The starting design is a 66-residue minibinder that lays its first helix against a ribosomal-protein-alanine N-acetyltransferase from Rhizobium.

Target sequence: MSLRSPDIGDCDDFHGLLQIPEVTRFSDLPDAPKIAQARRSMKWMCEAYAKGKGCAWIIEDRMSGRVLGAIRFNRIDRHWKWAELGYEIHPSVWGTGLMTEAVKAVTKCGFDHFSLNRIEAWTLPGNTASDRVLEKAGFRYEGTLRQKAWFKDAFHDFRMFGCIAGQSI

Starting binder: SSDSFEDAVAETLLYYGMRSDLSQFTTEELEIILRSLSELIKKTGSEEFAEYYERVRAEYLRRKRQ

This is the structural model for those sequences.
Amino acid sequence: MSLRSPDIGDCDDFHGLLQIPEVTRFSDLPDAPKIAQARRSMKWMCEAYAKGKGCAWIIEDRMSGRVLGAIRFNRIDRHWKWAELGYEIHPSVWGTGLMTEAVKAVTKCGFDHFSLNRIEAWTLPGNTASDRVLEKAGFRYEGTLRQKAWFKDAFHDFRMFGCIAGQSI
Amino acid sequence: SSDSFEDAVAETLLYYGMRSDLSQFTTEELEIILRSLSELIKKTGSEEFAEYYERVRAEYLRRKRQ
């Protein structure tokens, strides 16, 4: 498993990943999205850094070259020095510790190369696997924002996690 | 391991920067980019990163003169 820059040619693999119910179950990404929706997401990932909106990395299988997932700063506030981390990963990578290592590496990049003070993430209630990944990566649970977002025909609570520069452990 | 991912993440970020307009970076961010490029050039001898280094350095110095 390795990380690299996204390319628009990754769209078919990324679309296929998002067809897996477990990948989108605890996400604001649509379940089983159409190719056009996946293409818009891929275009955003390819352009986010240049537009100053965020940053994205593809997680690839070194053996096959297939897309296993993505990890992103969905939003960067360069003035207040914080970012929102998000990711999705193929179920075959679950329970291997590799997602935790990827989150640690991207988090360190945020502190070292974006000069951020804070990186945050949210999970939906019941996403205990993602909670565990974030905790192992040095994020601390900070509380639940009640009915923070509307998607998939429901309001959703956000369980908030934060990681502060120089306070890893 | 996390060292392998850290190197890949940092290298990806430098490739992103090479395709970006330098105007979107603060002077502090340009300085960080210069340090990161210097380390990578020492490790790899990359002419592509050395050329990028000189472009970033020129813009950094231009801002310092203003």
């Amino acid at each position: 498993m390795s990380l690299r820059s996204p390319d628009i040619g990754d769209c078919d693999d990324f679309h296929g990943l998002l067809q897996i119910p477990e990948v989108t179950r605890f996400s604001d990404l649509p379940d089983a999205p159409k190719i056009a929706q996946a293409r818009r997401s891929m275009k955003w990932m390819c352009e986010a850094y240049a537009k100053g909106k965020g940053c994205a990395w593809i997680i690839e299988d070194r053996m096959s070259g297939r897309v296993l997932g993505a990890i992103r700063f969905n939003r960067i506030d360069r003035h207040w020095k914080w970012a929102e981390l998000g990711y999705e990963i193929h179920p075959s990578v679950w329970g291997t510790g590799l997602m935790t290592e990827a989150v640690k590496a991207v988090t360190k990049c945020g502190f070292d190369h974006f000069s951020l003070n804070r990186i945050e993430a949210w999970t939906l209630p019941g996403n205990t696997a993602s909670d565990r990944v974030l905790e192992k990566a040095g994020f601390r649970y900070e509380g639940t924002l009640r009915q923070k977002a509307w998607f998939k025909d429901a309001f959703h609570d956000f369980r908030m996690f934060g990681c502060i520069a120089g306070q890893s452990i | 391991s996390s060292d392998s991912f850290e190197d890949a993440v940092a290298e990806t970020l430098l490739y992103y920067g090479m395709r970006s307009d330098l105007s979107q970076f603060t002077t502090e961010e340009l300085e960080i980019i210069l340090r990161s490029l210097s380390e990578l050039i020492k490790k790899t001898g990359s002419e592509e990163f050395a050329e990028y280094y000189e472009r970033v350095r020129a813009e950094y110095l231009r801002r310092k003169r203003q």

Along that helix, binder F5 rests among target M1, L3, L98, E101 and A102, while binder V9 meets target W57, A105, V106 and C109. Binder T12, L13 and Y16 extend the contact toward target Y49. From the second helix, binder E29 forms a salt bridge with target R78, and binder I32 and S36 touch target H113.

All structures and outcomes here are computed from models of the interface, not measured. Each trial is compared with the parent sequence, meaning the best design up to that point.

## Trial 1: Position 20

Q: I only have budget for variants that improve binding. Does S to D at position 20 qualify?

A: It doesn't; predicted binding goes down. Binder S20 sits in a loop and only grazes target Y49. With aspartate there, the binder cannot be placed reliably. A negative charge may be unwelcome beside the aromatic ring, but no contacts confirm that.

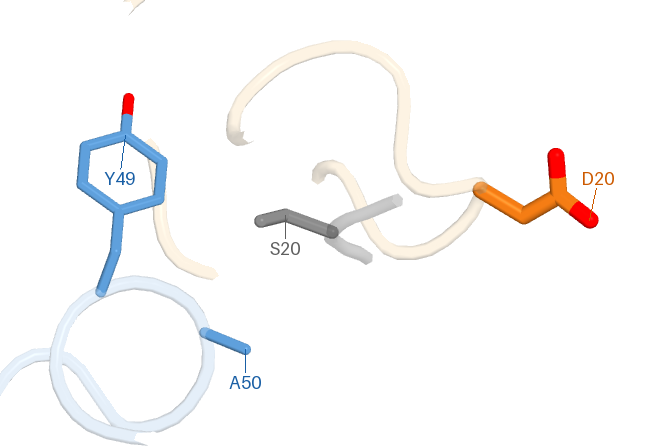
S to D at position 20, laid onto the parent's pose near target Y49 and A50, with the old side chain gray, the new one orange and target residues blue. In every panel, a dashed line is a polar contact in that particular model; a bond that most other predictions lack is treated as absent in the text.

## Trial 2: Position 28

Q: How does E to Q at position 28 alter the way the binder recognises the target?

A: Predicted recognition is essentially unchanged. Neither side chain makes a lasting target contact from this spot on the second helix. The hydrogen bond from binder S36 to target H113 disappears at no evident cost, and the parent sequence stays.

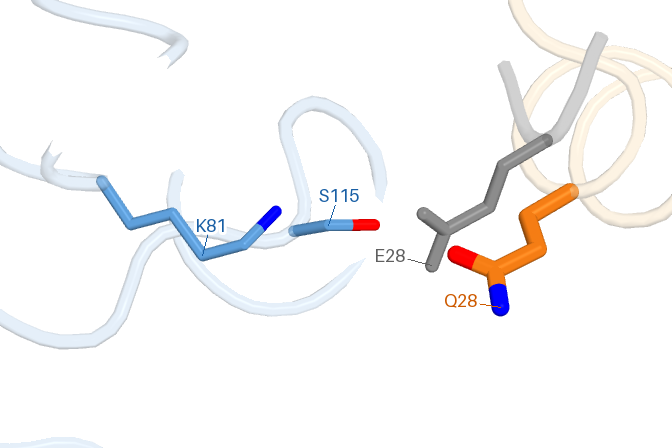
E to Q at position 28, with target K81 and S115.

## Trial 3: Position 46

Q: What is the expected binding outcome of S to N at position 46?

A: Probably unchanged binding, by the prediction. One small polar residue replaces another in a binder loop, and neither engages the target. The substitution is not kept.

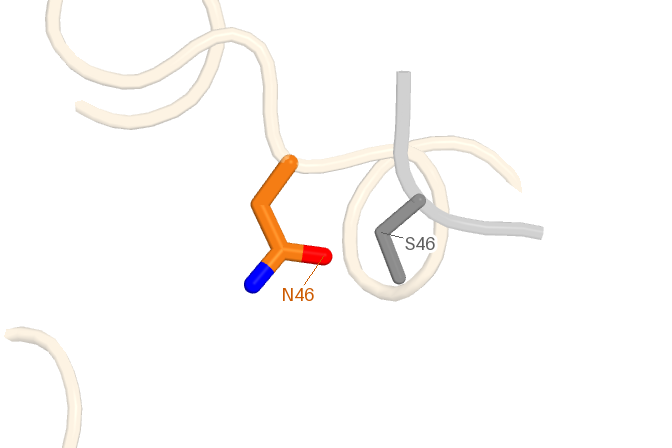
S to N at position 46, with no target residue close enough to draw.

## Trial 4: Position 2

Q: Say we engineer S to Q at position 2 into the binder. Gain, loss, or no real change in binding?

A: No real change is predicted. At the start of the first helix, both residues hydrogen-bond through their backbone to target E101. The longer glutamine also bonds to the backbone of target E101 and leans on target K104. Holding a flexible side chain still may offset those gains, and serine stays.

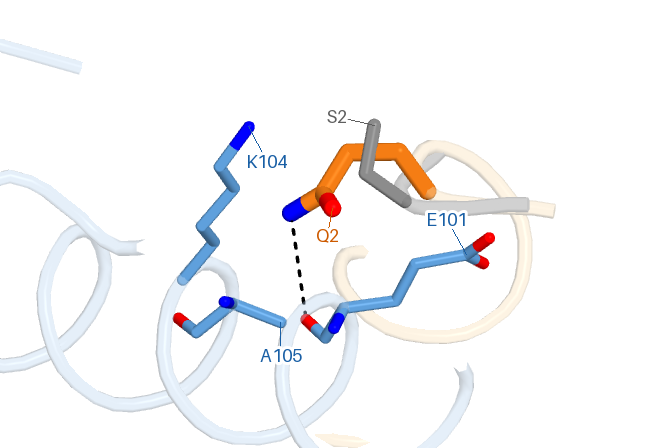
S to Q at position 2, with target E101, K104 and A105.

## Trial 5: Position 9

Q: Would V to F at position 9 make a stronger or a weaker candidate for binding the target?

A: Weaker, the prediction suggests. Binder V9 nestles against target W57, A105, V106 and C109, whereas the phenylalanine variant finds no convincing fit. Both residues are hydrophobic, so the ring's bulk is the likely problem.

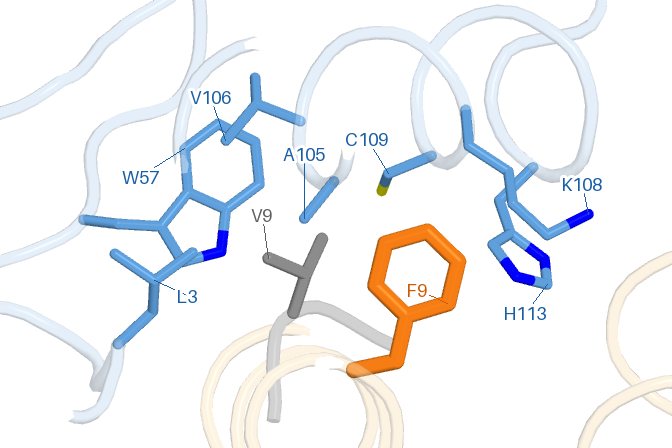
V to F at position 9, with target residues including W57, A105, V106 and C109.

## Trial 6: Position 32

Q: If only improved binding earns a place in the budget, does I to Y at position 32 qualify?

A: It doesn't; computed binding is flat. On the second helix, binder I32 touches target H113, and tyrosine reaches target D112 as well. Binder I33 gains contact with target H113 while binder S36 loses its hydrogen bond to it. These changes may cancel, and isoleucine stays.

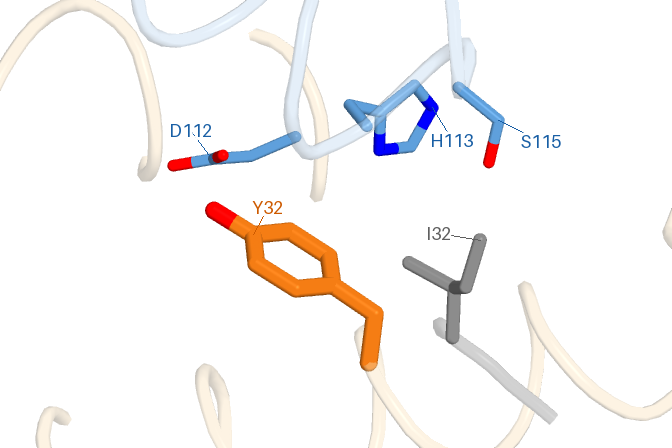
I to Y at position 32, with target D112, H113 and S115.

## Trial 7: Position 9

Q: How does V to A at position 9 affect recognition of the target?

A: Predicted recognition improves. Alanine gives up valine's packing against target W57 and A105, keeps target V106 and C109, and makes a backbone hydrogen bond to target W57. Binder F5 also picks up target S2, and binder A10 meets target H113. The smaller side chain plausibly lets the helix settle closer. A9 joins the parent sequence.

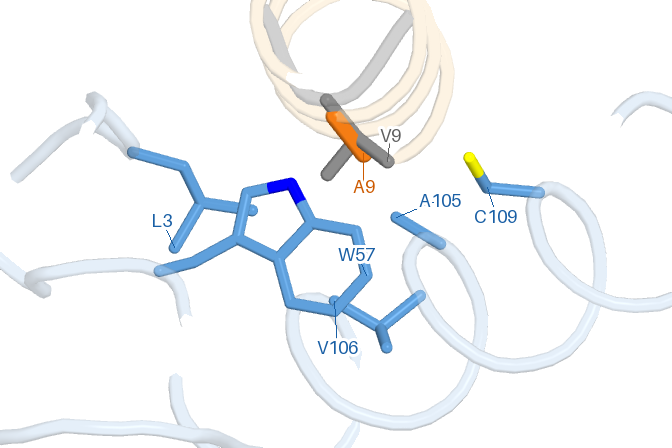
V to A at position 9, with target L3, W57, A105, V106 and C109.

## Trial 8: Position 1

Q: What should we expect from S to Q at position 1?

A: Binding is predicted to stay about the same. Binder S1, at the tip of the chain, merely brushes target E101, and glutamine holds no stable contact. There seems little at stake here, and serine remains.

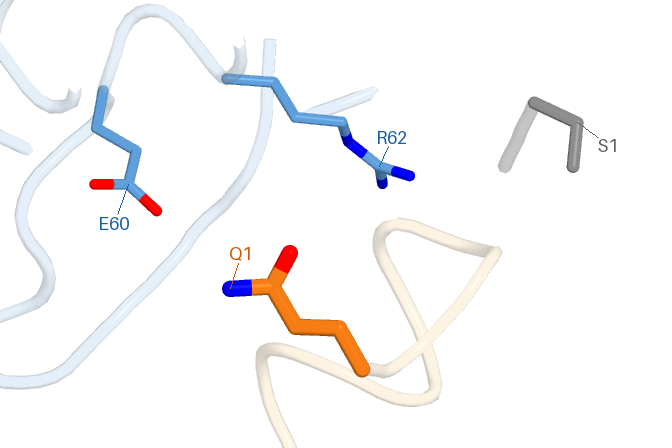
S to Q at position 1, with the old binder laid onto the new pose and target E60 and R62 drawn.

## Trial 9: Positions 8, 24 and 29

Q: Say we combine A to P at position 8, Q to T at position 24 and E to L at position 29. Gain, loss, or no real change?

A: A large predicted loss. In the parent sequence, binder A8 rests on target L3, binder Q24 skims target Y49, A50 and R78, and binder E29 just reaches target R78. The variant has no dependable placement. Proline lacks the backbone hydrogen a helix needs, making it a suspect, but the three effects cannot be separated.

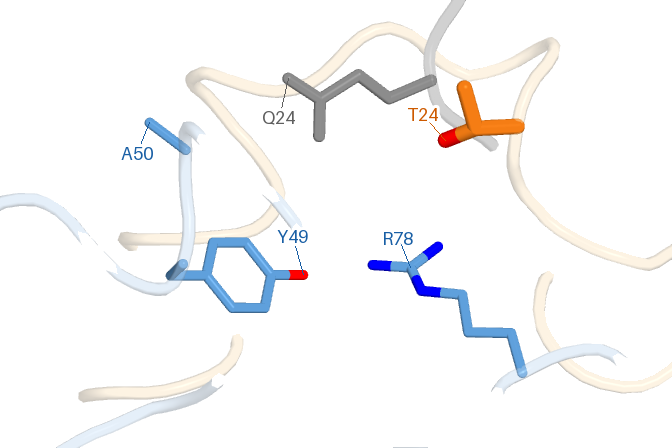
Q to T at position 24, with target Y49, A50 and R78.

## Trial 10: Positions 17, 24 and 25

Q: Would G to Q at position 17, Q to M at position 24 and F to D at position 25 make a stronger or a weaker candidate?

A: Stronger, according to the model. Binder Q17, on the first helix, lies against target Y49, which glycine hardly reaches. In the loop, binder D25 trades phenylalanine's contact with target Y49 for a salt bridge to target R78, and the backbone of binder M24 hydrogen-bonds to that arginine, replacing glutamine's glancing contacts.

Binder Y16 and S20 also gain packing against target A56 and Y49, respectively. The loop seems better matched to a positive charge, though no single substitution can take the credit. All three carry forward.

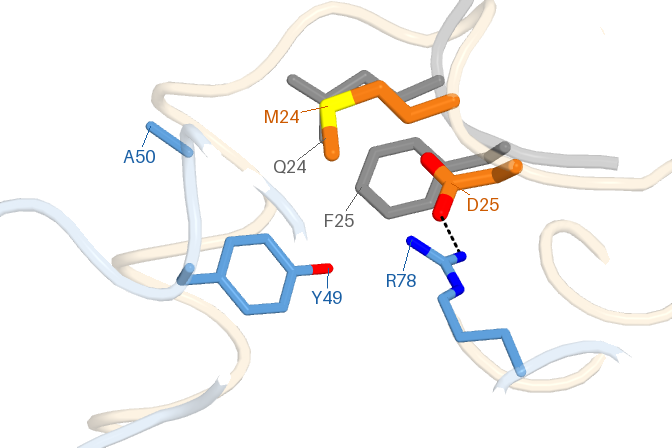
Q to M at position 24 and F to D at position 25, with target Y49, A50 and R78.

## Trial 11: Position 9

Q: My budget covers only better binders. Does A to N at position 9 qualify?

A: It doesn't; predicted binding falls sharply. Binder A9 fits against target V106 and C109 and bonds to target W57, but with asparagine the model finds no trustworthy arrangement. A larger, polar side chain probably crowds this mostly nonpolar spot and sheds water without compensation.

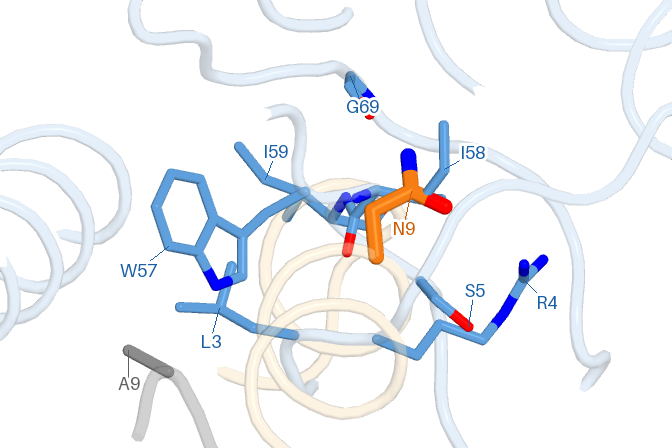
A to N at position 9, laid onto the parent's pose, with target residues including L3, S5 and W57.

## Trial 12: Positions 12, 35 and 36

Q: How do T to E at position 12, R to K at position 35 and S to T at position 36 alter recognition?

A: Predicted recognition worsens greatly. Binder T12 lies against target S5 and W57, binder S36 touches and hydrogen-bonds to target H113, and binder R35 has no regular partner. The variant cannot be positioned with confidence. Pushing a charged glutamate against target W57 could be responsible, but that substitution is not tested alone.

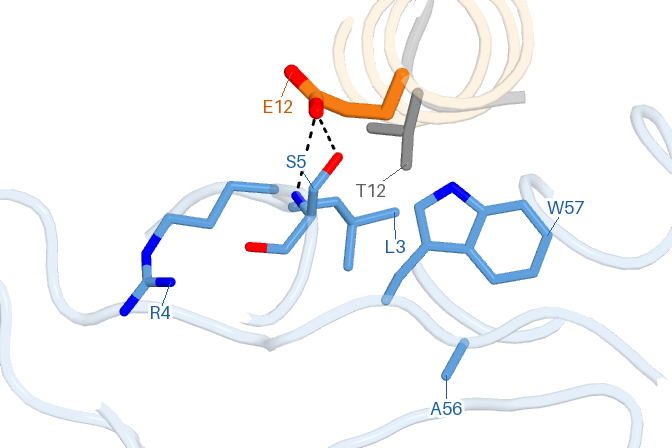
T to E at position 12, with target L3, R4, S5, A56 and W57.

## Trial 13: Position 9

Q: What is the expected binding outcome of A to Q at position 9?

A: Greatly diminished binding is expected. Alanine's close fit with target W57, V106 and C109 gives way to an uncertain pose. With valine, phenylalanine, asparagine and glutamine all faring worse than alanine or its predecessor, limited room is the simplest explanation.

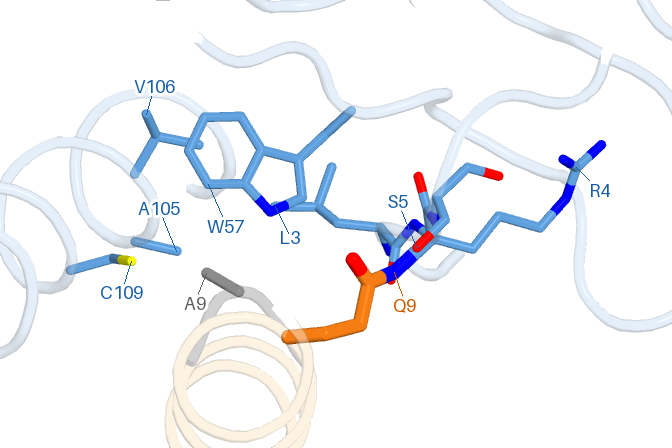
A to Q at position 9, with target residues including W57, A105, V106 and C109.

## Trial 14: Positions 15, 25 and 28

Q: Say we introduce Y to F at position 15, D to G at position 25 and E to D at position 28. Gain, loss, or no real change?

A: A large loss in modelled binding. Binder Y15 only grazes target S5, but binder D25 pairs with target R78, and in this parent sequence binder E28 pairs with target K81. None of the replacements keeps a steady contact. Binder A9 also loses target V106 and C109, and binder S20 loses target Y49. The missing salt bridges are a plausible cause, though the blame cannot be divided.

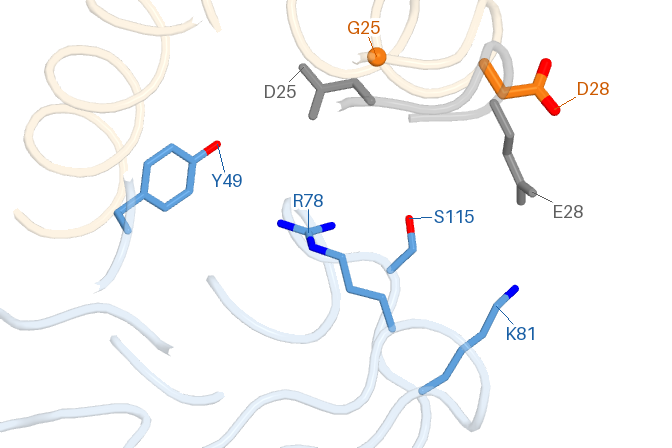
D to G at position 25 and E to D at position 28, with target Y49, R78, K81 and S115.

## Trial 15: Position 10

Q: Would A to L at position 10 make a stronger or a weaker candidate?

A: Much stronger, by the prediction. Both residues touch target H113 from the first helix, but leucine may cover more of its ring. Meanwhile, target Y49 gains a hydrogen bond from binder Q17 and loses contact with binder L13. These modest shifts do not fully explain so large a gain. L10 enters the parent sequence.

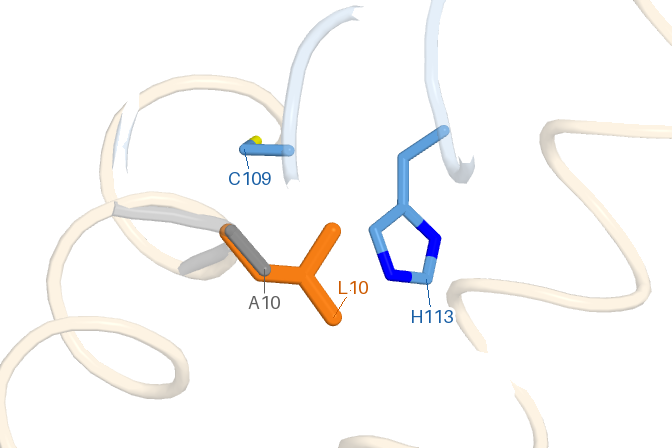
A to L at position 10, with target C109 and H113.

## Trial 16: Positions 8, 10 and 29

Q: On a budget reserved for improvements, does combining A to K at position 8, L to N at position 10 and E to Q at position 29 qualify?

A: It doesn't; predicted binding drops steeply. Binder K8 still touches target L3, and binder N10 keeps contact with target H113 and adds a hydrogen bond. Binder Q29 turns a salt bridge to target R78 into a hydrogen bond.

Elsewhere, binder L13 regains target Y49, but binder A9 loses target V106 and C109. Binder E6 leaves target A105 and pairs with target K108, close to the like charge of target D112. New polar contacts apparently fail to repay the lost packing, though no one substitution can be singled out.

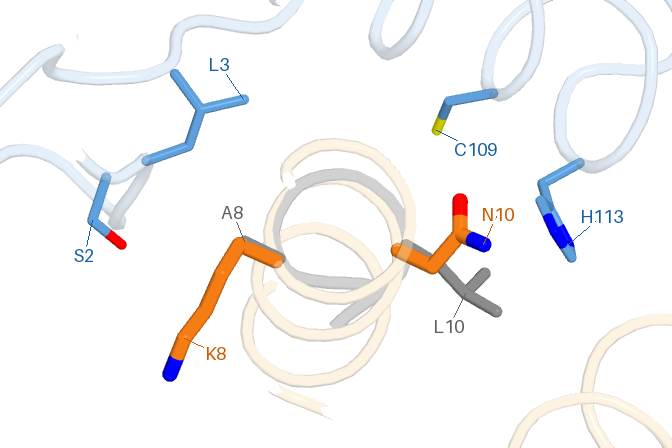
L to N at position 10 and A to K at position 8, with target S2, L3, C109 and H113.

## What this target wants

The best design comes from trial 15 and is predicted to bind far better than the start. It carries V to A at position 9, A to L at position 10, G to Q at position 17, Q to M at position 24 and F to D at position 25.

Final binder: SSDSFEDAALETLLYYQMRSDLSMDTTEELEIILRSLSELIKKTGSEEFAEYYERVRAEYLRRKRQ

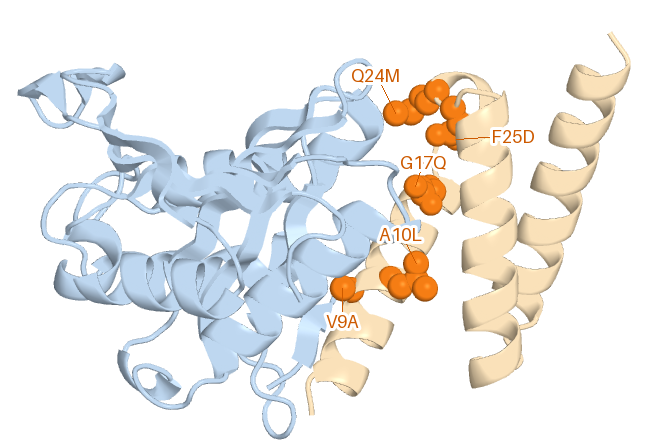
The final complex, with the target pale blue, the binder pale orange and side chains that differ from the start as orange spheres.

The predictions favor a closely seated first helix with a largely nonpolar face. The clearest preferences are a small alanine at binder position 9, beside target W57, V106 and C109, and a larger leucine at position 10, against target H113. Binder F5 and Y16 provide aromatic contacts at either end, with A8, T12 and L13 between, though none of these is varied alone.

Further along, the predictions favor polar partners, on evidence from combined substitutions: binder Q17 for target Y49, the binder's M24 backbone and acidic D25 and E29 for target R78, and binder E28 for target K81. Binder I32 and S36 complete the contact around target H113.

They disfavor bulky or polar side chains at binder position 9 and aspartate at 20. Less certainly, they argue against proline at 8, asparagine at 10, glutamate at 12 and removing the acids that face target R78. The substitutions tried at binder positions 1, 2, 32 and 46 make little predicted difference.